# A minibinder against a bacterial HEPN domain

The binder covered a mostly helical face of a bacterial HEPN domain-containing protein, where an exposed tryptophan and other hydrophobic side chains lay among many charged ones, with strand and loop residues alongside. The binder had 70 residues and presented two helices joined by a loop. All structures and binding effects here were computed, and no design was made or tested in a laboratory.

Target sequence: MDLNDLQNKGFIKPFKASTSQIRDRLNLAKRDIKTAKRLLGSDTDWAFSIAYNAVLQAARALMFAKGYRPATGEGQHIAAVRFAEVILGKELGDEIYIFDKMRSKRHRIIYDVSGSVSSQETKSAFEFAVRFVEIVEKNLSAE

Starting binder: MRRRRRRRRRRELEEIVELLREYVLRIYESEKEYFEEIGGDDDGEEVEEDPREYLRLVERFSERYEEELE

Here is the predicted structure of the unmutated complex.
């Protein structure tokens, strides 16, 4: 699957982002990593949710940098997941599945009162988020 | 000793609640800016998350830790 396939399937469409729009998204991601770290020992659901937001913002920065946005209407978050799979799949290897797993779990935390994440799951998600943001930052700096 | 420890614990939790409230406000503004940047979604129905749901999560956190301090 490539970016043309994603566009034809209605996940993404062209978008010309400014350098500041890209930088602002990446900076939000980095700030969220710091916030999630402060919460790891305090509230696992919050730490998980903020770590997920860091991944999402970094993915948005990546999409903007490559000249895309999620298509209107459907699956704003799933479009970011699919985009990251196409662009970063080789570098992330088996960890590529973690982003989508976090997306699904975060949805349950926010909208399902019975949902919760364990300390161990949250720590793993946080560590992935750190790596994901670093990989995106490196990708954007190589340009 | 217990009251001093409980007072210190309460201050720690209050700082975390304030951190979360500030974070929620920042996310709300950031999502508004994001959707304006990508062309302004006329129907708003395409926003996958409602920032007001993050406020509910802050209240759940606050309630849990108030119970712990009772």
């Amino acid at each position: 699957m490539d970016l043309n396939d994603l566009q034809n399937k209605g996940f993404i469409k062209p978008f010309k982002a400014s350098t500041s729009q890209i930088r602002d998204r990446l900076n939000l991601a980095k700030r969220d990593i710091k916030t999630a770290k402060r919460l790891l020992g305090s509230d696992t659901d919050w730490a998980f949710s903020i770590a997920y937001n860091a991944v999402l913002q970094a993915a948005r920065a990546l999409m903007f940098a490559k000249g895309y946005r999620p298509a209107t209407g459907e699956g704003q978050h799933i479009a970011a997941v699919r985009f990251a799979e196409v662009i970063l799949g080789k570098e992330l290897g088996d960890e590529i599945y973690i982003f989508d797993k976090m997306r699904s779990k975060r949805h349950r935390i926010i909208y399902d009162v019975s949902g919760s994440v364990s300390s161990q799951e949250t720590k793993s998600a946080f560590e992935f988020a750190v790596r994901f943001v670093e990989i995106v930052e490196k990708n954007l700096s190589a340009e | 000793m217990r009251r001093r420890r409980r007072r210190r614990r309460r201050r720690e939790l209050e700082e975390i609640v304030e951190l979360l409230r500030e974070y929620v406000l920042r996310i709300y503004e950031s999502e508004k800016e994001y959707f304006e940047e990508i062309g302004g979604d006329d129907d708003g129905e395409e926003v996958e998350e409602d920032p007001r749901e993050y406020l509910r999560l802050v209240e759940r956190f606050s309630e849990r830790y108030e119970e712990e301090l009772e």

In each round, a script applied swaps to the best design so far, and the result was compared with that design. Swaps always name binder residues.

## Round 1: Tyr23Trp + Gly40Leu

This pair was superior by the score, and both swaps were kept. In the first helix, Tyr23 had rested on target Trp46 and Ile50 and hydrogen-bonded to target Asn53. Tryptophan lay against all three and hydrogen-bonded to target Asp32, a fitting role for a broad ring carrying an NH donor. In the loop, Leu40 reached target Arg69 and Thr72, where glycine had made no lasting contact. Either swap could have supplied the gain.

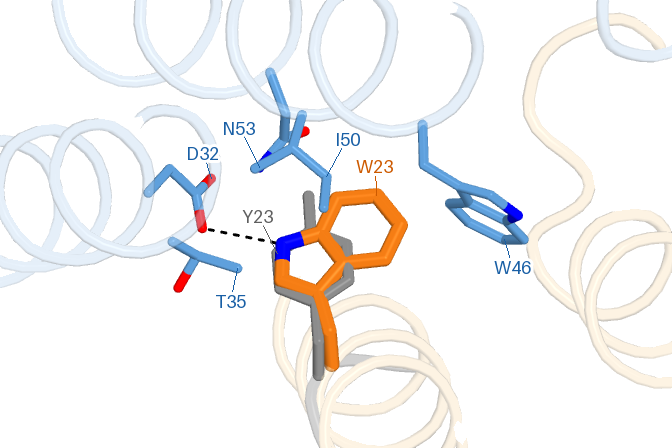
Tyr23Trp beside target Asp32, Trp46, Ile50 and Asn53, with the old side chain gray, the new one orange and target residues blue. In every panel, a dashed line is a polar contact in that particular model; the text goes by what most predictions agree on, which may be fewer bonds.

## Round 2: Phe35Leu + Ile38Met + Glu45Asp + Asp50Asn

The score was essentially level, and the swaps were dropped. Leu35 only grazed target Gln76, which phenylalanine had rested against. Met38 retained target Phe64, Arg69 and Pro70 but lost Phe15 and a backbone hydrogen bond to Arg69. Binder positions 45 and 50 made little contact either way. A new hydrogen bond from binder Tyr54 to target Arg106 may have offset the losses.

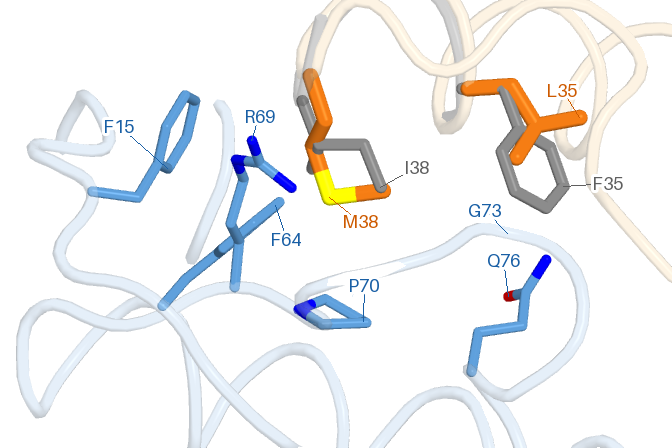
Ile38Met and Phe35Leu with target Phe15, Phe64, Arg69, Pro70 and Gln76.

## Round 3: Arg26Tyr + Glu37Lys

The modelled interaction got weaker, so neither swap was retained. Arg26, in the first helix, had formed a salt bridge with target Asp32 despite the like charge of target Arg31 nearby. Tyrosine exchanged that bridge for packing on target Leu28 and Arg31. Lys37 gave up glutamate's contact with target Gln21, and the backbone bond from binder Ile38 to target Arg69 also disappeared. These losses plausibly outweighed the relief from repulsion.

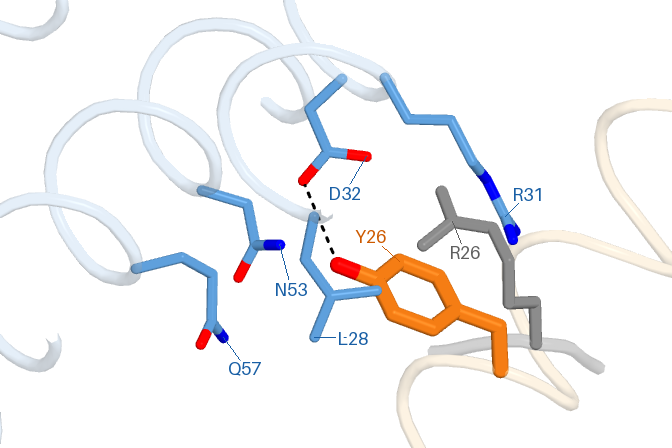
Arg26Tyr near target Leu28, Arg31 and Asp32.

## Round 4: Glu31Pro + Tyr54Met

This design was far inferior by the score and was discarded, as the complex could not be modelled reliably. Binder Glu31 had held target Gln57 by a hydrogen bond and target Arg60 by a salt bridge, while Tyr54, in the second helix, had leaned on target Trp46 and Ile110. Proline lacks both the charge and the backbone NH that a helix relies on, making it a likely culprit, though losing the aromatic ring could also have mattered.

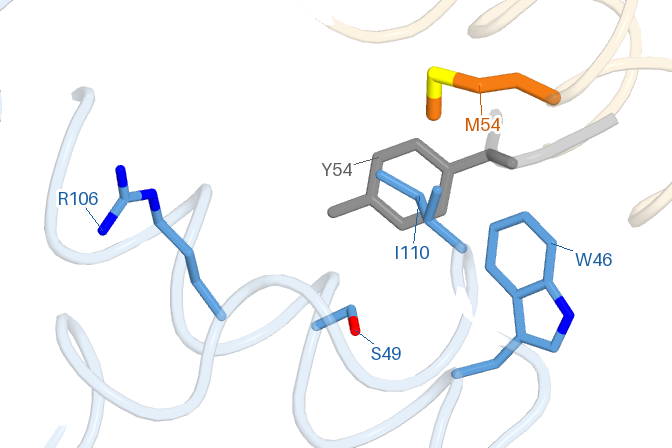
Tyr54Met with target Trp46, Ser49, Arg106 and Ile110.

## Round 5: Ile16Leu + Tyr34Ala + Glu49Ile + Val58Thr

The score fell steeply, and the set was rejected. No dependable binding arrangement emerged, leaving only the old contacts to interpret. Tyr34 had spanned target Arg25, Arg60 and Phe64, which alanine is too small to do. Val58 had touched target Trp46, a surface probably less suited to polar threonine. Binder Ile16 and Glu49 had been peripheral. The damage could not be assigned to one swap.

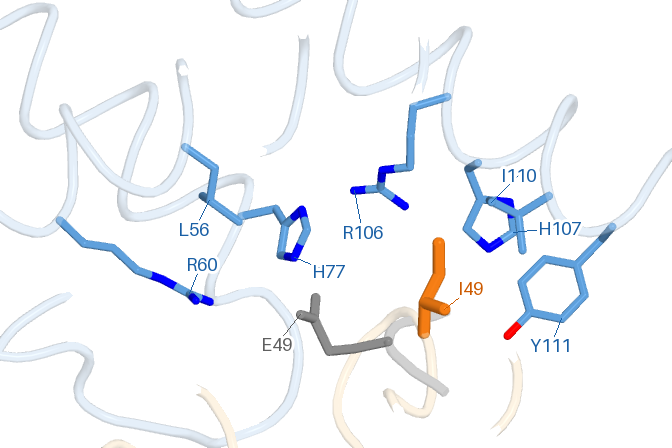
Glu49Ile near target His77, Arg106, Ile110 and Tyr111.

## Round 6: Arg26Lys + Ile38Glu

A much weaker modelled interaction ruled out this pair. Lys26 touched target Leu28 and remained near the positive Arg31, but lost the bridge to Asp32. Glu38 left the patch formed by target Phe15, Phe64, Arg69 and Pro70 for target Thr72 and a salt bridge with Lys13. Neighboring binder residues 35, 37 and 40 also lost contacts. A carboxylate probably suited that largely nonpolar patch poorly.

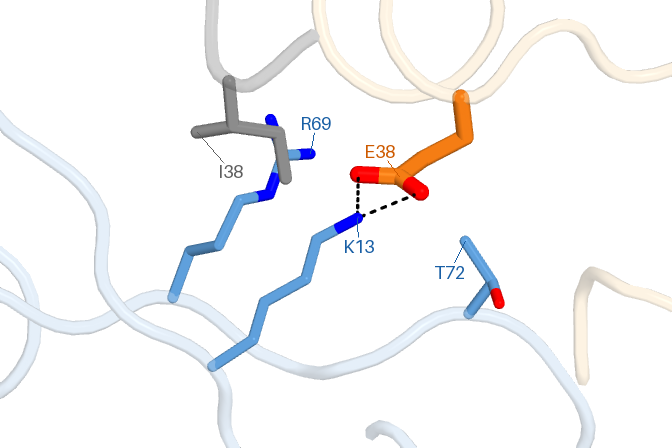
Ile38Glu with target Lys13, Arg69 and Thr72, the old binder overlaid on the new pose.

## Round 7: Leu20Ala + Glu46Gln

The modelled interaction held about steady, and the swaps were not adopted. Ala20 still touched target Trp46 but no longer reached Leu39. In the binder's loop, Gln46 made a backbone-to-backbone hydrogen bond with target Glu74, and binder Glu49 regained the starting design's bridge to target Arg106. Either the extra reach of Leu20 mattered little or the gains masked its loss.

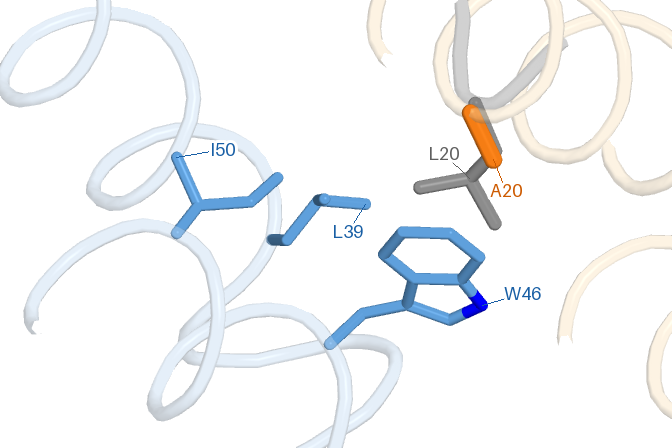
Leu20Ala beside target Leu39, Trp46 and Ile50.

## Round 8: Leu19Ile + Arg26Gln + Glu37Asp + Leu57Ile

By the score this was about a tie, leaving the best design so far in place. Ile19 kept target Arg38 and traded Thr35 for Leu39. Gln26 gave up the bridge to target Asp32 but hydrogen-bonded to target Arg31 instead of repelling it. Asp37 hydrogen-bonded to target Gln21, and Ile57 extended from target Trp46 to Ile109 and Ile110. Binder Val24, Phe61 and Arg64 lost contacts, perhaps cancelling these gains.

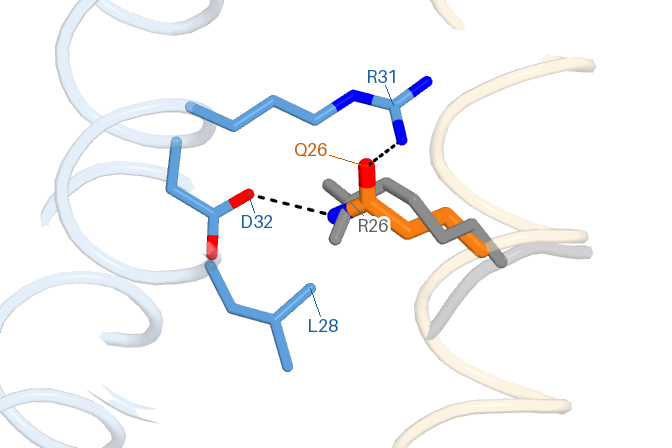
Arg26Gln with target Leu28, Arg31 and Asp32.

## Round 9: Glu31Leu + Tyr34His

The pair proved inferior by the score and was set aside. Leu31 could make neither of glutamate's polar bonds to target Gln57 and Arg60. His34 preserved the ring's packing on target Arg25, Arg60 and Phe64 and added a hydrogen bond to Gln76. The missing acid therefore seemed the likelier cause, although the bridge from binder Arg26 to target Asp32 also vanished.

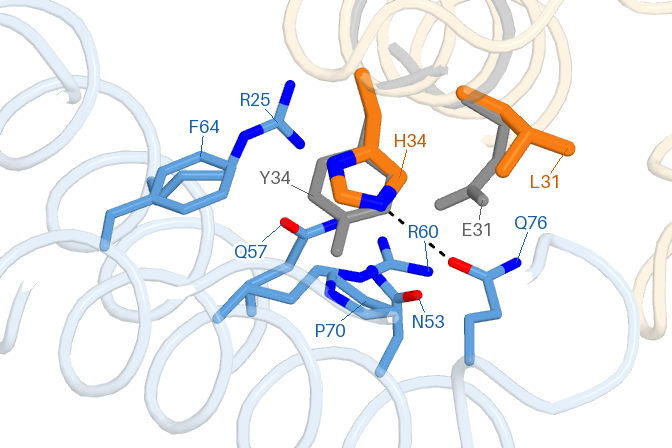
Tyr34His and Glu31Leu among target Arg25, Gln57, Arg60, Phe64 and Gln76.

## Round 10: Arg26Gln + Glu49Arg

Here the modelled interaction weakened sharply, and neither swap survived. Gln26 again hydrogen-bonded to target Arg31 in place of the Asp32 bridge. Arg49 put a positive charge near target Arg106, a partner of glutamate in several other models. The binder shifted, pulling its Tyr34 off target Arg25 and Phe64. Since Gln26 had been tolerated in round 8, albeit with other swaps, repulsion at binder position 49 was the more plausible explanation.

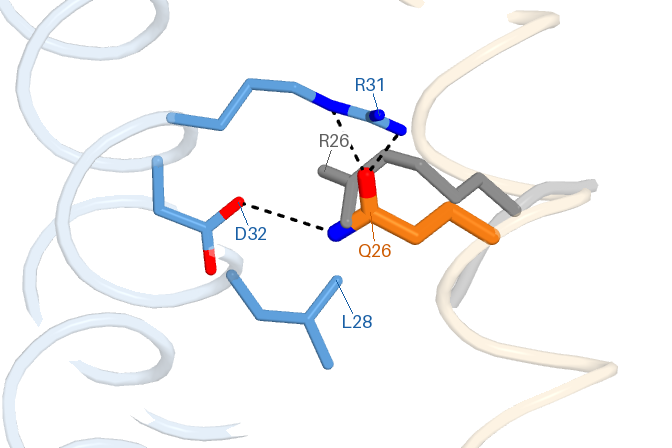
Arg26Gln alongside target Leu28, Arg31 and Asp32.

## Round 11: Tyr34Phe + Glu48Asp

No clear change in the score followed, and the pair was not kept. Phe34 maintained tyrosine's packing on target Arg25, Arg60 and Phe64 and added Pro70, suggesting that the hydroxyl was dispensable. In the second helix, the shorter Asp48 exchanged hydrogen bonds to target His107 and Tyr111 for contact with Glu74 and His77.

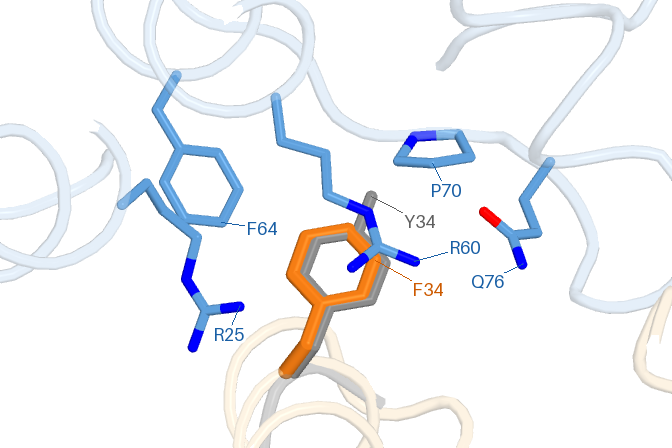
Tyr34Phe with target Arg25, Arg60, Phe64 and Pro70.

## Round 12: Leu19Glu + Glu45Ile

The modelled interaction was neither clearly stronger nor weaker, so the best design so far stood. Like leucine, Glu19 lay against target Thr35 and Arg38, and it added a salt bridge to the latter. Exposed charge pairs often yield little because both partners must shed water. In the loop, Ile45 lost only glancing contact with target Gly73 and Glu74.

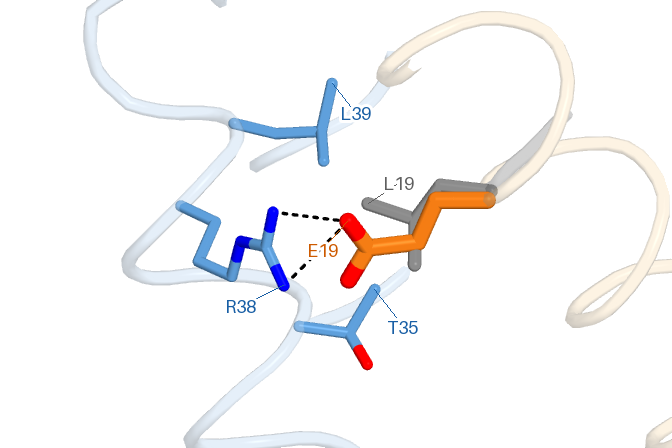
Leu19Glu beside target Thr35, Arg38 and Leu39.

## Round 13: Ile38Thr + Asp50Glu

These swaps strengthened the modelled interaction and were carried forward. Thr38, branched like isoleucine but smaller, lost target Phe15 and Pro70 while keeping Phe64, Arg69 and the backbone bond to Arg69. In the second helix, Asp50 had had no steady partner, whereas Glu50 bridged to target Arg106 and lay against Ile110. Its extra methylene probably provided the reach, although the two swaps were never separated.

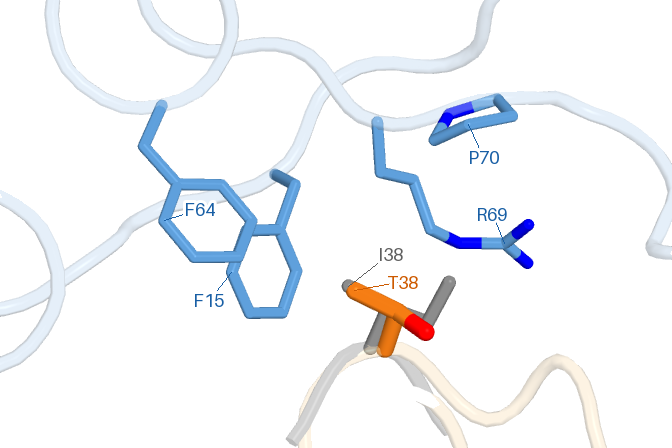
Ile38Thr with target Phe15, Phe64, Arg69 and Pro70.

## Round 14: Leu19Glu + Trp23His

The result was greatly inferior by the score, had no trustworthy docked structure, and was abandoned. Leu19 had covered target Thr35, Arg38 and Leu39, and Trp23 had linked target Asp32, Trp46, Ile50 and Asn53. Glu19 had been tolerated on an earlier design, so suspicion fell on histidine, whose smaller, more polar ring may not have filled this site.

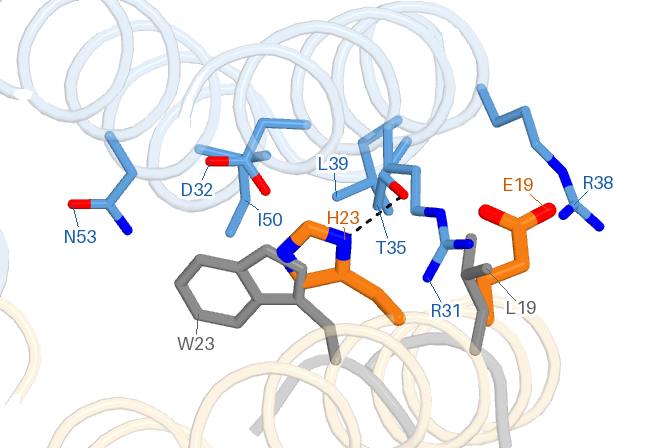
Trp23His and Leu19Glu near target Asp32, Thr35, Arg38, Leu39, Ile50 and Asn53.

## Round 15: Leu20Phe + Arg64Glu

The score dropped heavily and the binder could not be placed with confidence, so both swaps were discarded. Leu20 had sat against target Trp46, where a bulkier ring might have crowded the fit. Binder Arg64 had only brushed target Asp43, but glutamate there would have set one acid near another. Both explanations remained conjecture.

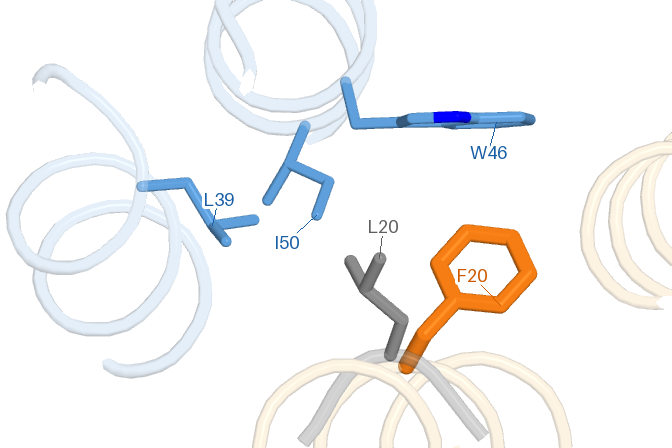
Leu20Phe with target Leu39, Trp46 and Ile50.

## Round 16: Ile27Phe + Tyr34Phe + Glu53Arg + Arg60Lys

This set was superior by the score, and all its swaps were kept. Phe27 settled against target Asn53, which isoleucine had hardly reached. Phe34 reproduced tyrosine's contacts, binder Arg53 lay on target Ile110 and Tyr111 as glutamate had, and binder Lys60 lost only a faint touch on target Val113. Binder Leu20 and Val24 regained target Leu39 and Trp46, respectively, though Phe61 left Trp46. Fuller packing along the first helix may explain the gain, but no swap was isolated.

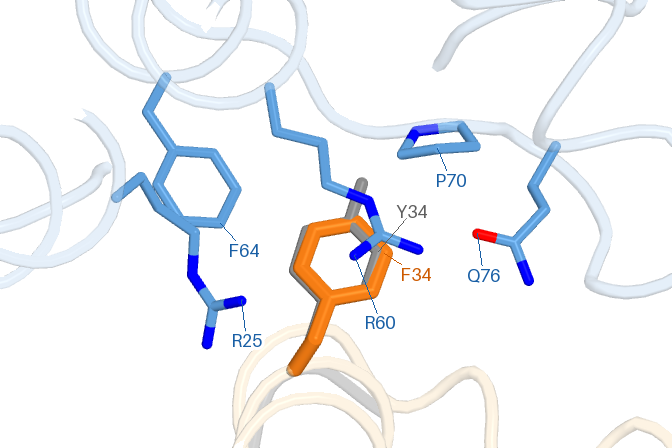
Tyr34Phe among target Arg25, Arg60, Phe64 and Pro70.

## The resulting design

The overall best design combined Tyr23Trp + Ile27Phe + Tyr34Phe + Ile38Thr + Gly40Leu + Asp50Glu + Glu53Arg + Arg60Lys. It was far superior to the start by the score, with a confidently predicted interface.

Final binder: MRRRRRRRRRRELEEIVELLREWVLRFYESEKEFFEETGLDDDGEEVEEEPRRYLRLVEKFSERYEEELE

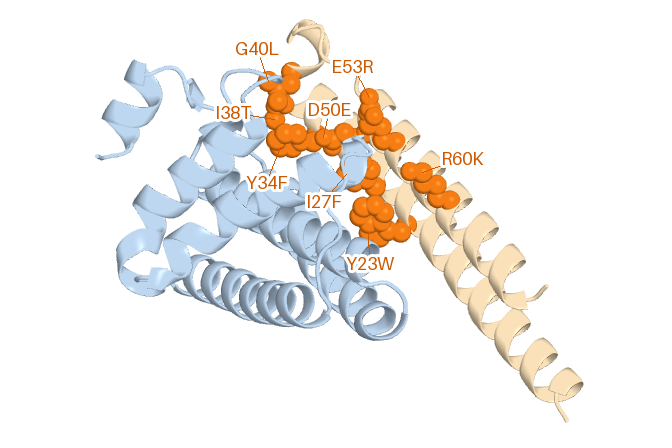
The whole final complex, with the target pale blue, the binder pale orange and side chains that differ from the start as orange spheres.

## What this target wants from a binder

The predictions favored a hydrophobic cluster around target Trp46, supplied by binder Leu20, Trp23, Val24, Tyr54, Leu57 and Val58. Binder position 23 suited a large ring that could also donate a hydrogen bond to target Asp32, with Phe27 nearby covering target Asn53. A second patch, around target Phe64 and Arg69, took phenylalanine or tyrosine at binder position 34, an uncharged side chain at 38 and leucine at 40.

Around these patches, the models favored binder Glu31 facing target Arg60, Glu50 reaching target Arg106 and Arg64 near target Asp43. Binder position 19 was more permissive, accepting leucine, isoleucine or, in one setting, glutamate.

Because swaps always came in groups, the cautions remain inferences. The predictions argued against proline or leucine at binder position 31, histidine at 23, alanine at 34, extra bulk at 20, an acid at 38 or 64, and a positive charge at 49 near target Arg106.